Side-chain choices in a minibinder against HtpX

How does a small helical protein hold on to a stretch of loops? Their prolines and other nonpolar residues call for close packing, yet their backbone polar groups need hydrogen-bond partners wherever water is pushed aside. That is the problem at this site on heat-shock protein HtpX from Corynebacterium yudongzhengii. All structures and binding changes here come from computation, not experiment.

Target sequence, possibly a single domain: MRDEERSNRRRKILFVCEHNTGRSQIASVIARHHAEDRALIRSVGPDPQPIGNAEIVNQLNERGYDTSLVYPKELTSRTIYESDYVVLIGGDELDGFRDNAAEEWHIDDPETMDADGVSKVIDDIDARVRNLLEQEGVLD

Starting binder: QKYSKEEEEKVKKRVIKSADYLISLLKKYASDEDARFIIKGIEAIRKMAEKGKVKNAKILLENYKNIAPEELADLKSQ

Co-folded model of the target and the binder:
Amino acid sequence: MRDEERSNRRRKILFVCEHNTGRSQIASVIARHHAEDRALIRSVGPDPQPIGNAEIVNQLNERGYDTSLVYPKELTSRTIYESDYVVLIGGDELDGFRDNAAEEWHIDDPETMDADGVSKVIDDIDARVRNLLEQEGVLD
Amino acid sequence: QKYSKEEEEKVKKRVIKSADYLISLLKKYASDEDARFIIKGIEAIRKMAEKGKVKNAKILLENYKNIAPEELADLKSQ
């Protein structure tokens, strides 16, 4: 019964990082690409910066991802309550949201990294996203 | 990677024009907090272009070009 009801709804997966300019945006872009219309993917941050990170966006574009709709968005309690699966990406700065999180990824902030560091963070997040989507039954 | 002076000026004008168009479109819904935050981001990108960081401003602004029709439809419901 419960499993059948869940299979009849699209999963709403939320990625959270502090500023919503890096890690959570990378995750949402990659997740949206692989899940397509099988899941609703969002990213937010509790302290969103008004402007994104051009190096991150550029690398995602070079890999062929669609980065439209990749702009910083504020986390609200409504966004959390509407989500079926919440992933926190970062560390202790997100402790206040742990009770609502299904999963936590400890990944360093790429904001201060060079291009090679950004590339490695994207690779790490790609692997984690693909594993999550497979686990949730929404990968390709 | 580096624009010529002439290429940089052309791209700068195009970025500023696109940013101004998006802001004008979104200002019709400026009573909405989400629209105001988006406008704030686009204004920051416009300033980035004015300060000479034109390539970065262009990259960032393109992420906003596809949100206006659907975002505006949702905002219009109120």

The binder initially lays helices 2 and 3 across the target's P48–N58 and T67–P72 segments. Each mutant is made from, and compared with, the best design so far, called the baseline. Substitutions always refer to the binder.

1. F37L, I38N and I67V come together. In helix 2, F37 rests on target P48 and P72, and I38 on target Y71; loop residue I67 makes no lasting contact. This combination is modeled to impair binding, and the baseline stays. No reliable binding pose emerges. Losing an aromatic ring and a nonpolar side chain may weaken the packing, but the substitutions cannot be judged separately.

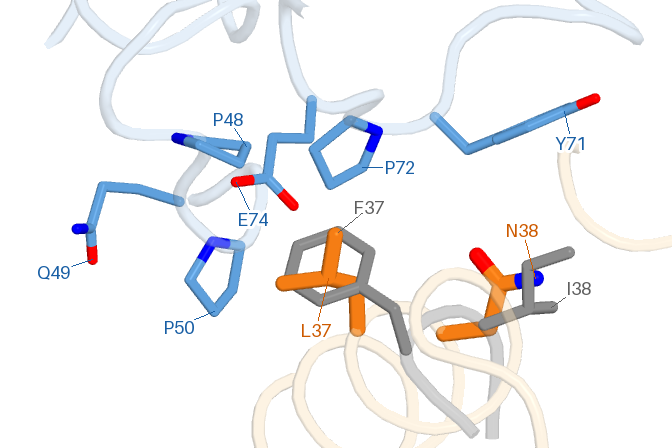
F37L and I38N near target P48, Y71 and P72, with old side chains gray, new ones orange and target residues blue. Only one of the repeated predictions is pictured each time, with dashes for its possible hydrogen bonds; only those that persist from model to model count as bonds in the text.

2. L60R replaces a helix 3 leucine that lies against target I51, G52 and A54. The predicted outcome is a large loss of binding, so leucine stays. The model cannot place the mutant with confidence. A long, charged side chain probably suits this small nonpolar surface poorly.

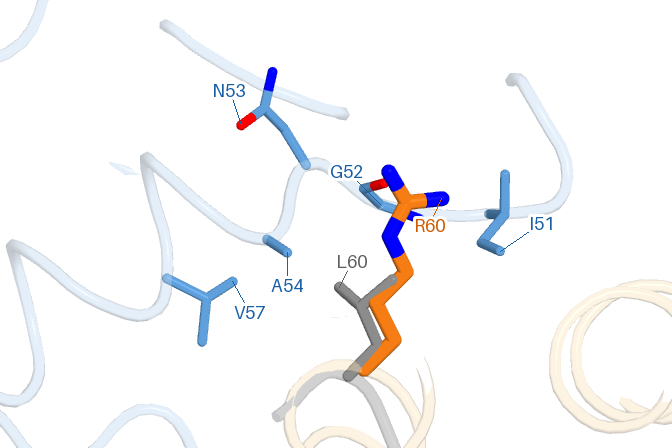
L60R, laid onto the baseline pose, near target I51, G52 and A54.

3. L60V puts a shorter nonpolar residue in place of the same leucine, over target I51, G52 and A54. The predicted grip loosens greatly, and the mutant is dropped. Again the pose is uncertain. Nonpolar character alone seems insufficient: valine has less reach and is less suited to a helix.

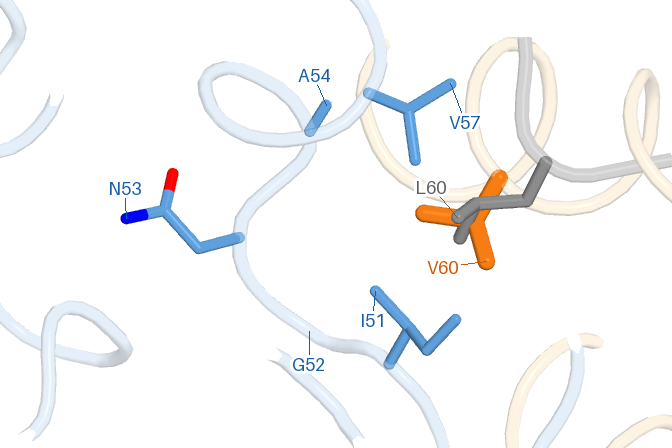
L60V beside target I51, G52 and A54.

4. G41S adds a side chain in helix 2, where glycine only grazes target P50. Predicted engagement with the target intensifies, and this mutant becomes the baseline. S41 packs against P50 and hydrogen-bonds to its backbone. Serine appears small enough to fill the gap while supplying a polar partner.

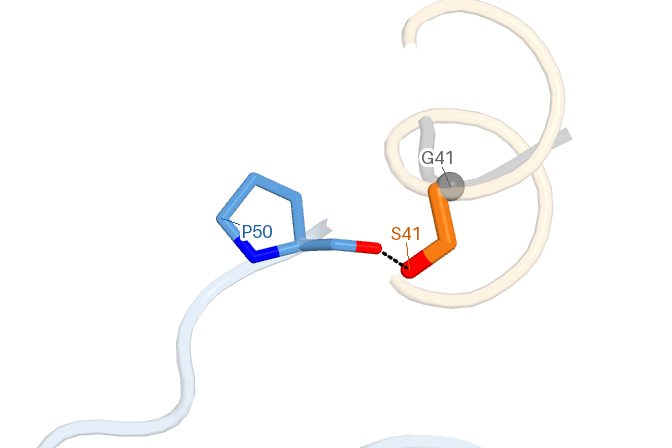
G41S beside target P50.

5. L60F is paired with N66K. L60 covers target I51 through A54, and loop residue N66 hydrogen-bonds to target S68. The model's output is severely impaired binding, and neither substitution is kept. No dependable pose is found. The ring may be too bulky for the leucine site, though losing the N66 hydrogen bond could also matter.

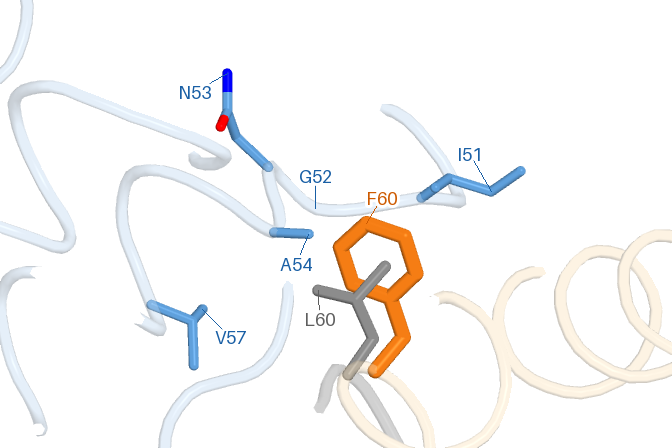
L60F beside target I51, G52, N53 and A54.

6. I45A, N56D and I67K alter residues that, in this baseline, touch target I51, A54 and Y71, respectively. Modeled together, they appear to impair binding and are set aside. The binder shifts: A45 loses steady contact, D56 still meets A54, and K67 lies against target S68. Binder A44 and M48 also leave I51, and S41 trades its hydrogen bond from the P50 backbone to that of I51. Uncovering I51 is a plausible cost, though no substitution is isolated.

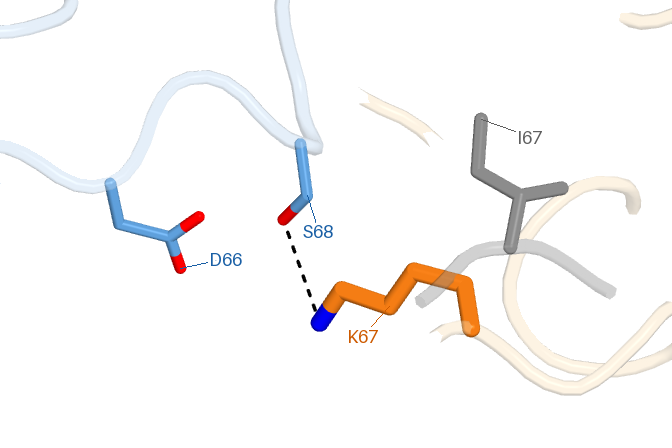
I67K near target D66 and S68, with the old binder laid onto the new pose.

7. S31D and E62D change a loop residue and a helix 3 residue, neither in steady contact with the target. The computed outcome is a gain in binding, and both are carried forward. Neither aspartate settles against the target, although binder E71 now touches target L69. The contacts do not clearly explain the gain.

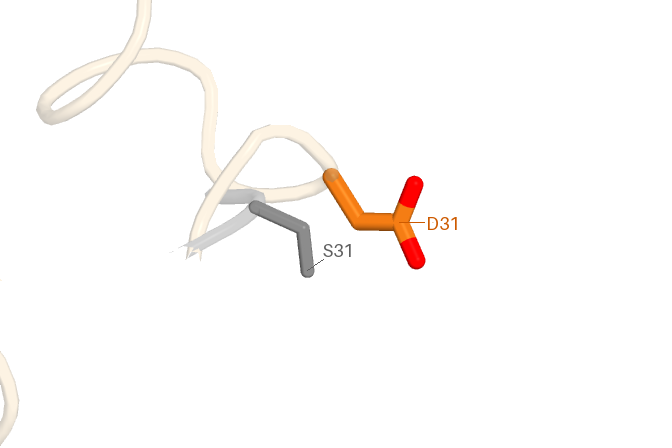
S31D, with no target residue near enough to draw.

8. M48R and L60E put charges in place of M48, which leans on target I51, and L60, which spans target I51 through A54. The modeled grip loosens sharply, leaving the baseline unchanged. The mutant has no convincing pose. Burying charge against this patch is probably costly, and either substitution could be responsible.

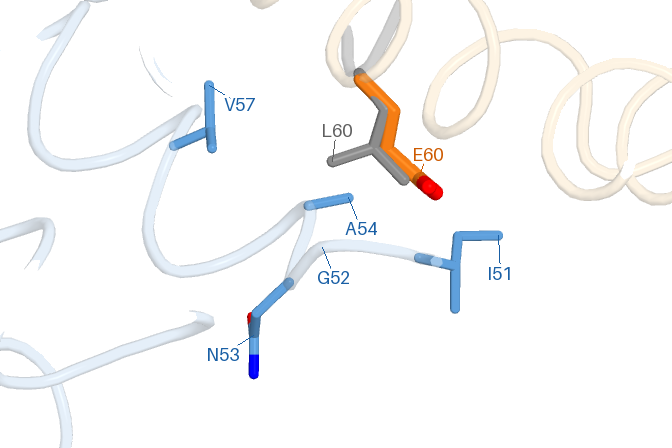
L60E, laid onto the baseline pose, near target I51 through A54.

9. N63P changes a helix 3 asparagine that packs against target T67 and hydrogen-bonds to it and to the V70 backbone; its own backbone bonds to that of target L69. Engagement is predicted to fade, so asparagine stays. P63 keeps only the L69 bond, and binder K40 loses target P50. Proline's side chain cannot hydrogen-bond, which likely explains part of the loss, and it may also strain the helix.

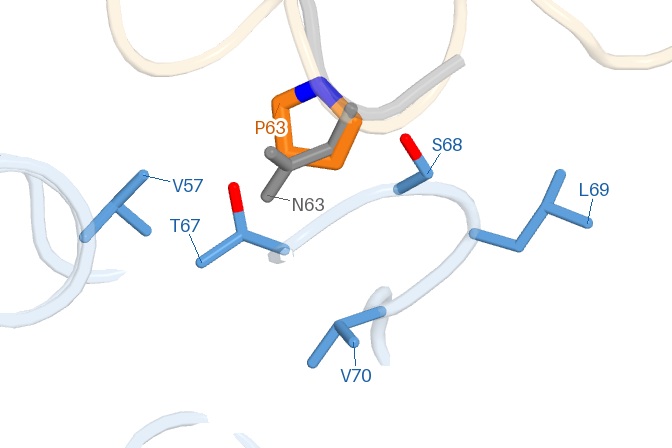
N63P near target T67, L69 and V70.

10. Q78W changes the binder's last residue, which merely brushes target R78 and E82. The model predicts improved binding, giving a new baseline. W78 packs against target K12, I13, L40, I41, R42, T79 and E82, and hydrogen-bonds with K12, T79 and S83. The backbones of binder D74 and L75 now bond to target R42, and that of K76 to target R78. The broad indole ring seems to anchor the tail at a second patch, between the target's strands and a helix.

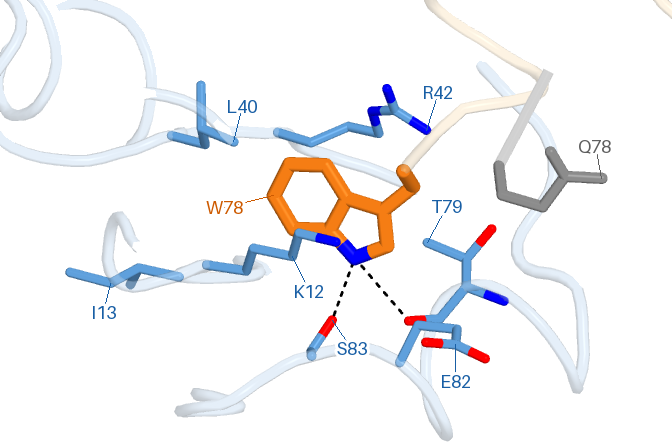
Q78W among target K12, I13, L40, R42, T79, E82 and S83.

11. S41K replaces the serine that sits against target P50 and bonds to its backbone. The modeled effect is heavily impaired binding, and serine is retained. No trustworthy pose remains. Since glycine is accommodated and serine does better, lysine is probably too long, or too costly to bury.

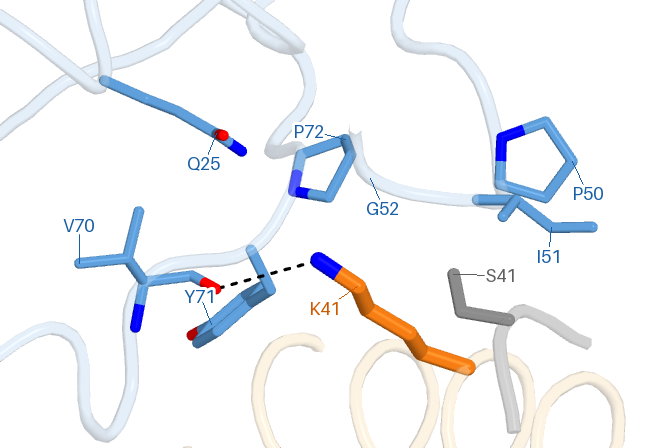
S41K near target P50, I51, Y71 and P72.

12. N63Y swaps the asparagine bonded to target T67 and the V70 backbone for an aromatic residue. The predicted outcome is a loss of binding, and the baseline holds. Y63 hydrogen-bonds to target Q25 and packs against G52, V57 and V70 through P72, while binder K65 gains a salt bridge to target D66. However, the asparagine's side-chain bonds vanish, binder K40 leaves target P50, and I45 and L60 leave target I51. As with proline, losing those bonds may matter, and the new contacts apparently do not compensate.

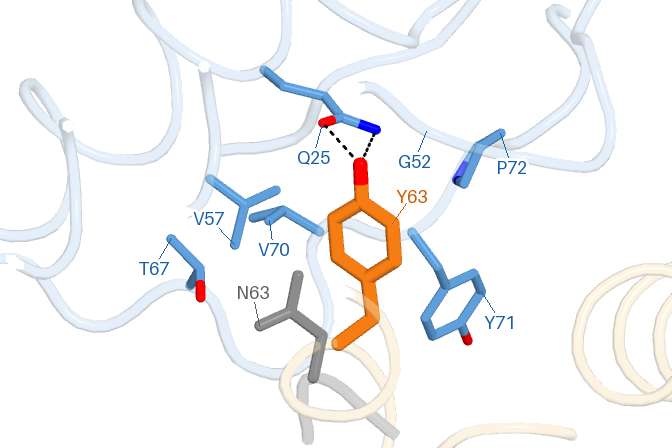
N63Y near target Q25, V57, T67 and V70.

13. I59D changes a helix 3 isoleucine nestled against A54, V57 and N58 of a target helix. The computed grip loosens drastically, so I59 stays. The model finds no secure placement. Aspartate likely removes nonpolar packing and brings a charge that prefers water.

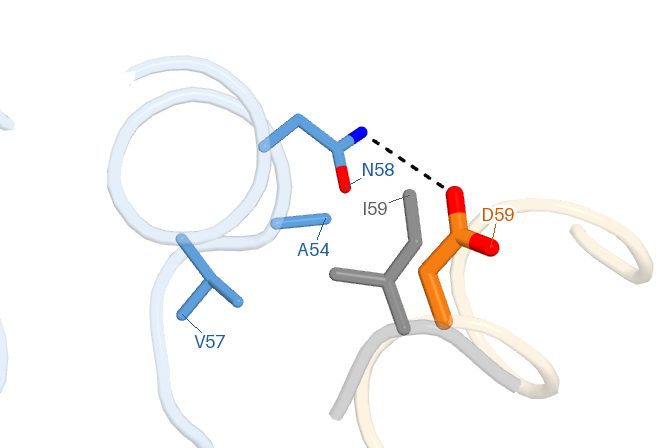
I59D beside target A54, V57 and N58.

14. Y64L replaces the helix 3 tyrosine that packs against target Y71. Predicted engagement fades steeply, and the mutant is discarded. L64 only skims target V70. Binder L75 picks up Y71, but S41 loses its packing on target P50, and I45 and L60 lose target I51. The aromatic pairing may help seat both helices.

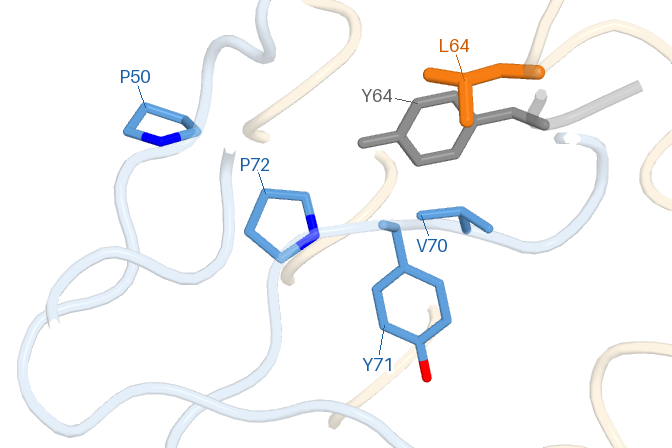
Y64L near target V70, Y71 and P72.

15. K55R, N56S and D74A come together. In helix 3, K55 has no stable contact and N56 rests on target A54; in helix 4, the D74 backbone bonds to target R42. The model's output is improved binding, and all three join the baseline. R55 and S56 only lightly touch target N58 and A54, respectively, while A74 keeps the bond to R42, which needs no particular side chain. Binder E71 moves from target L69 to Y71, W78 reaches target L14, and S77 bonds to R42 as L75 and K76 lose their backbone bonds. A better-seated tail may explain the gain, but no single substitution can be credited.

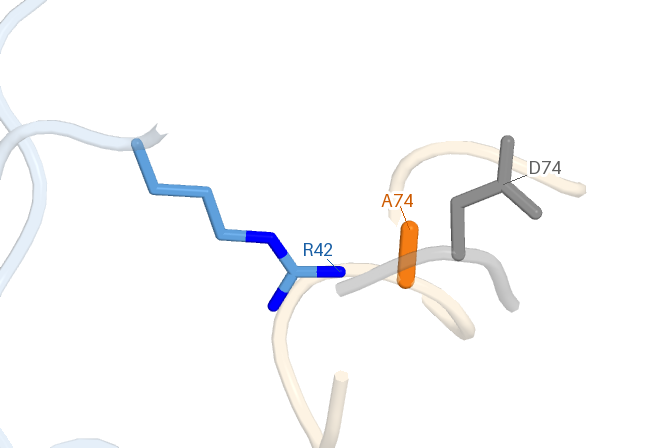
D74A beside target R42.

16. W78Q restores glutamine in place of the tryptophan lodged among target K12, I13, L14, L40, I41, R42 and E82. This reversal is modeled to impair binding severely, so W78 stays. Q78 holds no steady contact, binder A74 loses its bond to R42, and binder E71 leaves target Y71. This supports the view that tryptophan anchors the whole tail.

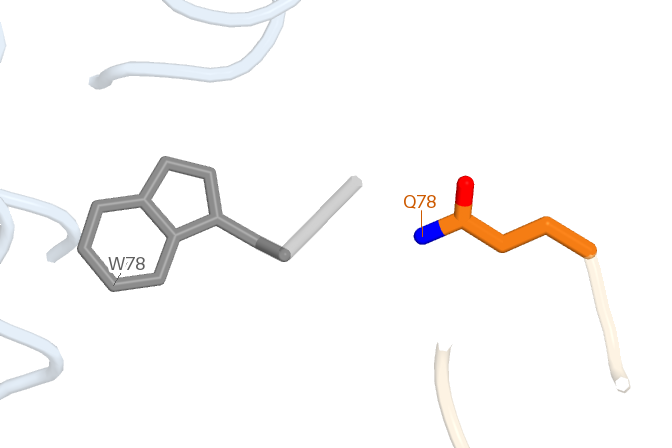
W78Q, with the old binder laid onto the new pose and no target residue near enough to draw.

The best design is mutant 15, carrying S31D, G41S, K55R, N56S, E62D, D74A and Q78W. It is predicted to bind far better than the starting binder, with a confidently modeled interface.

Final binder: QKYSKEEEEKVKKRVIKSADYLISLLKKYADDEDARFIIKSIEAIRKMAEKGKVRSAKILLDNYKNIAPEELAALKSW

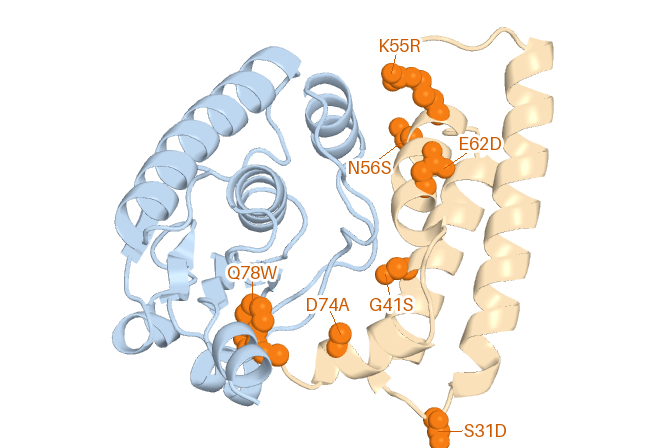
The final complex, with the target pale blue, the binder pale orange and side chains that differ from the start as orange spheres.

For this target, the predictions favor close nonpolar packing supported by well-placed hydrogen bonds. In the binder, that means leucine at 60 over target G52–A54, isoleucine at 59 against target V57, and tyrosine at 64 against target Y71. Position 41 favors a small hydrogen-bond donor, serine, for the target's P50 backbone, and position 63 favors asparagine for target T67 and V70. Tryptophan at 78 secures the second patch around target I13, L40 and R42. F37, I38, I45 and M48 also seem worth keeping, though they are changed only in combinations.

The predictions disfavor charged residues at 41, 59 and 60, valine at 60, proline or tyrosine at 63, and giving up the aromatic rings at 64 and 78. New contacts are no guarantee of a predicted gain when they displace those around target P50 and I51.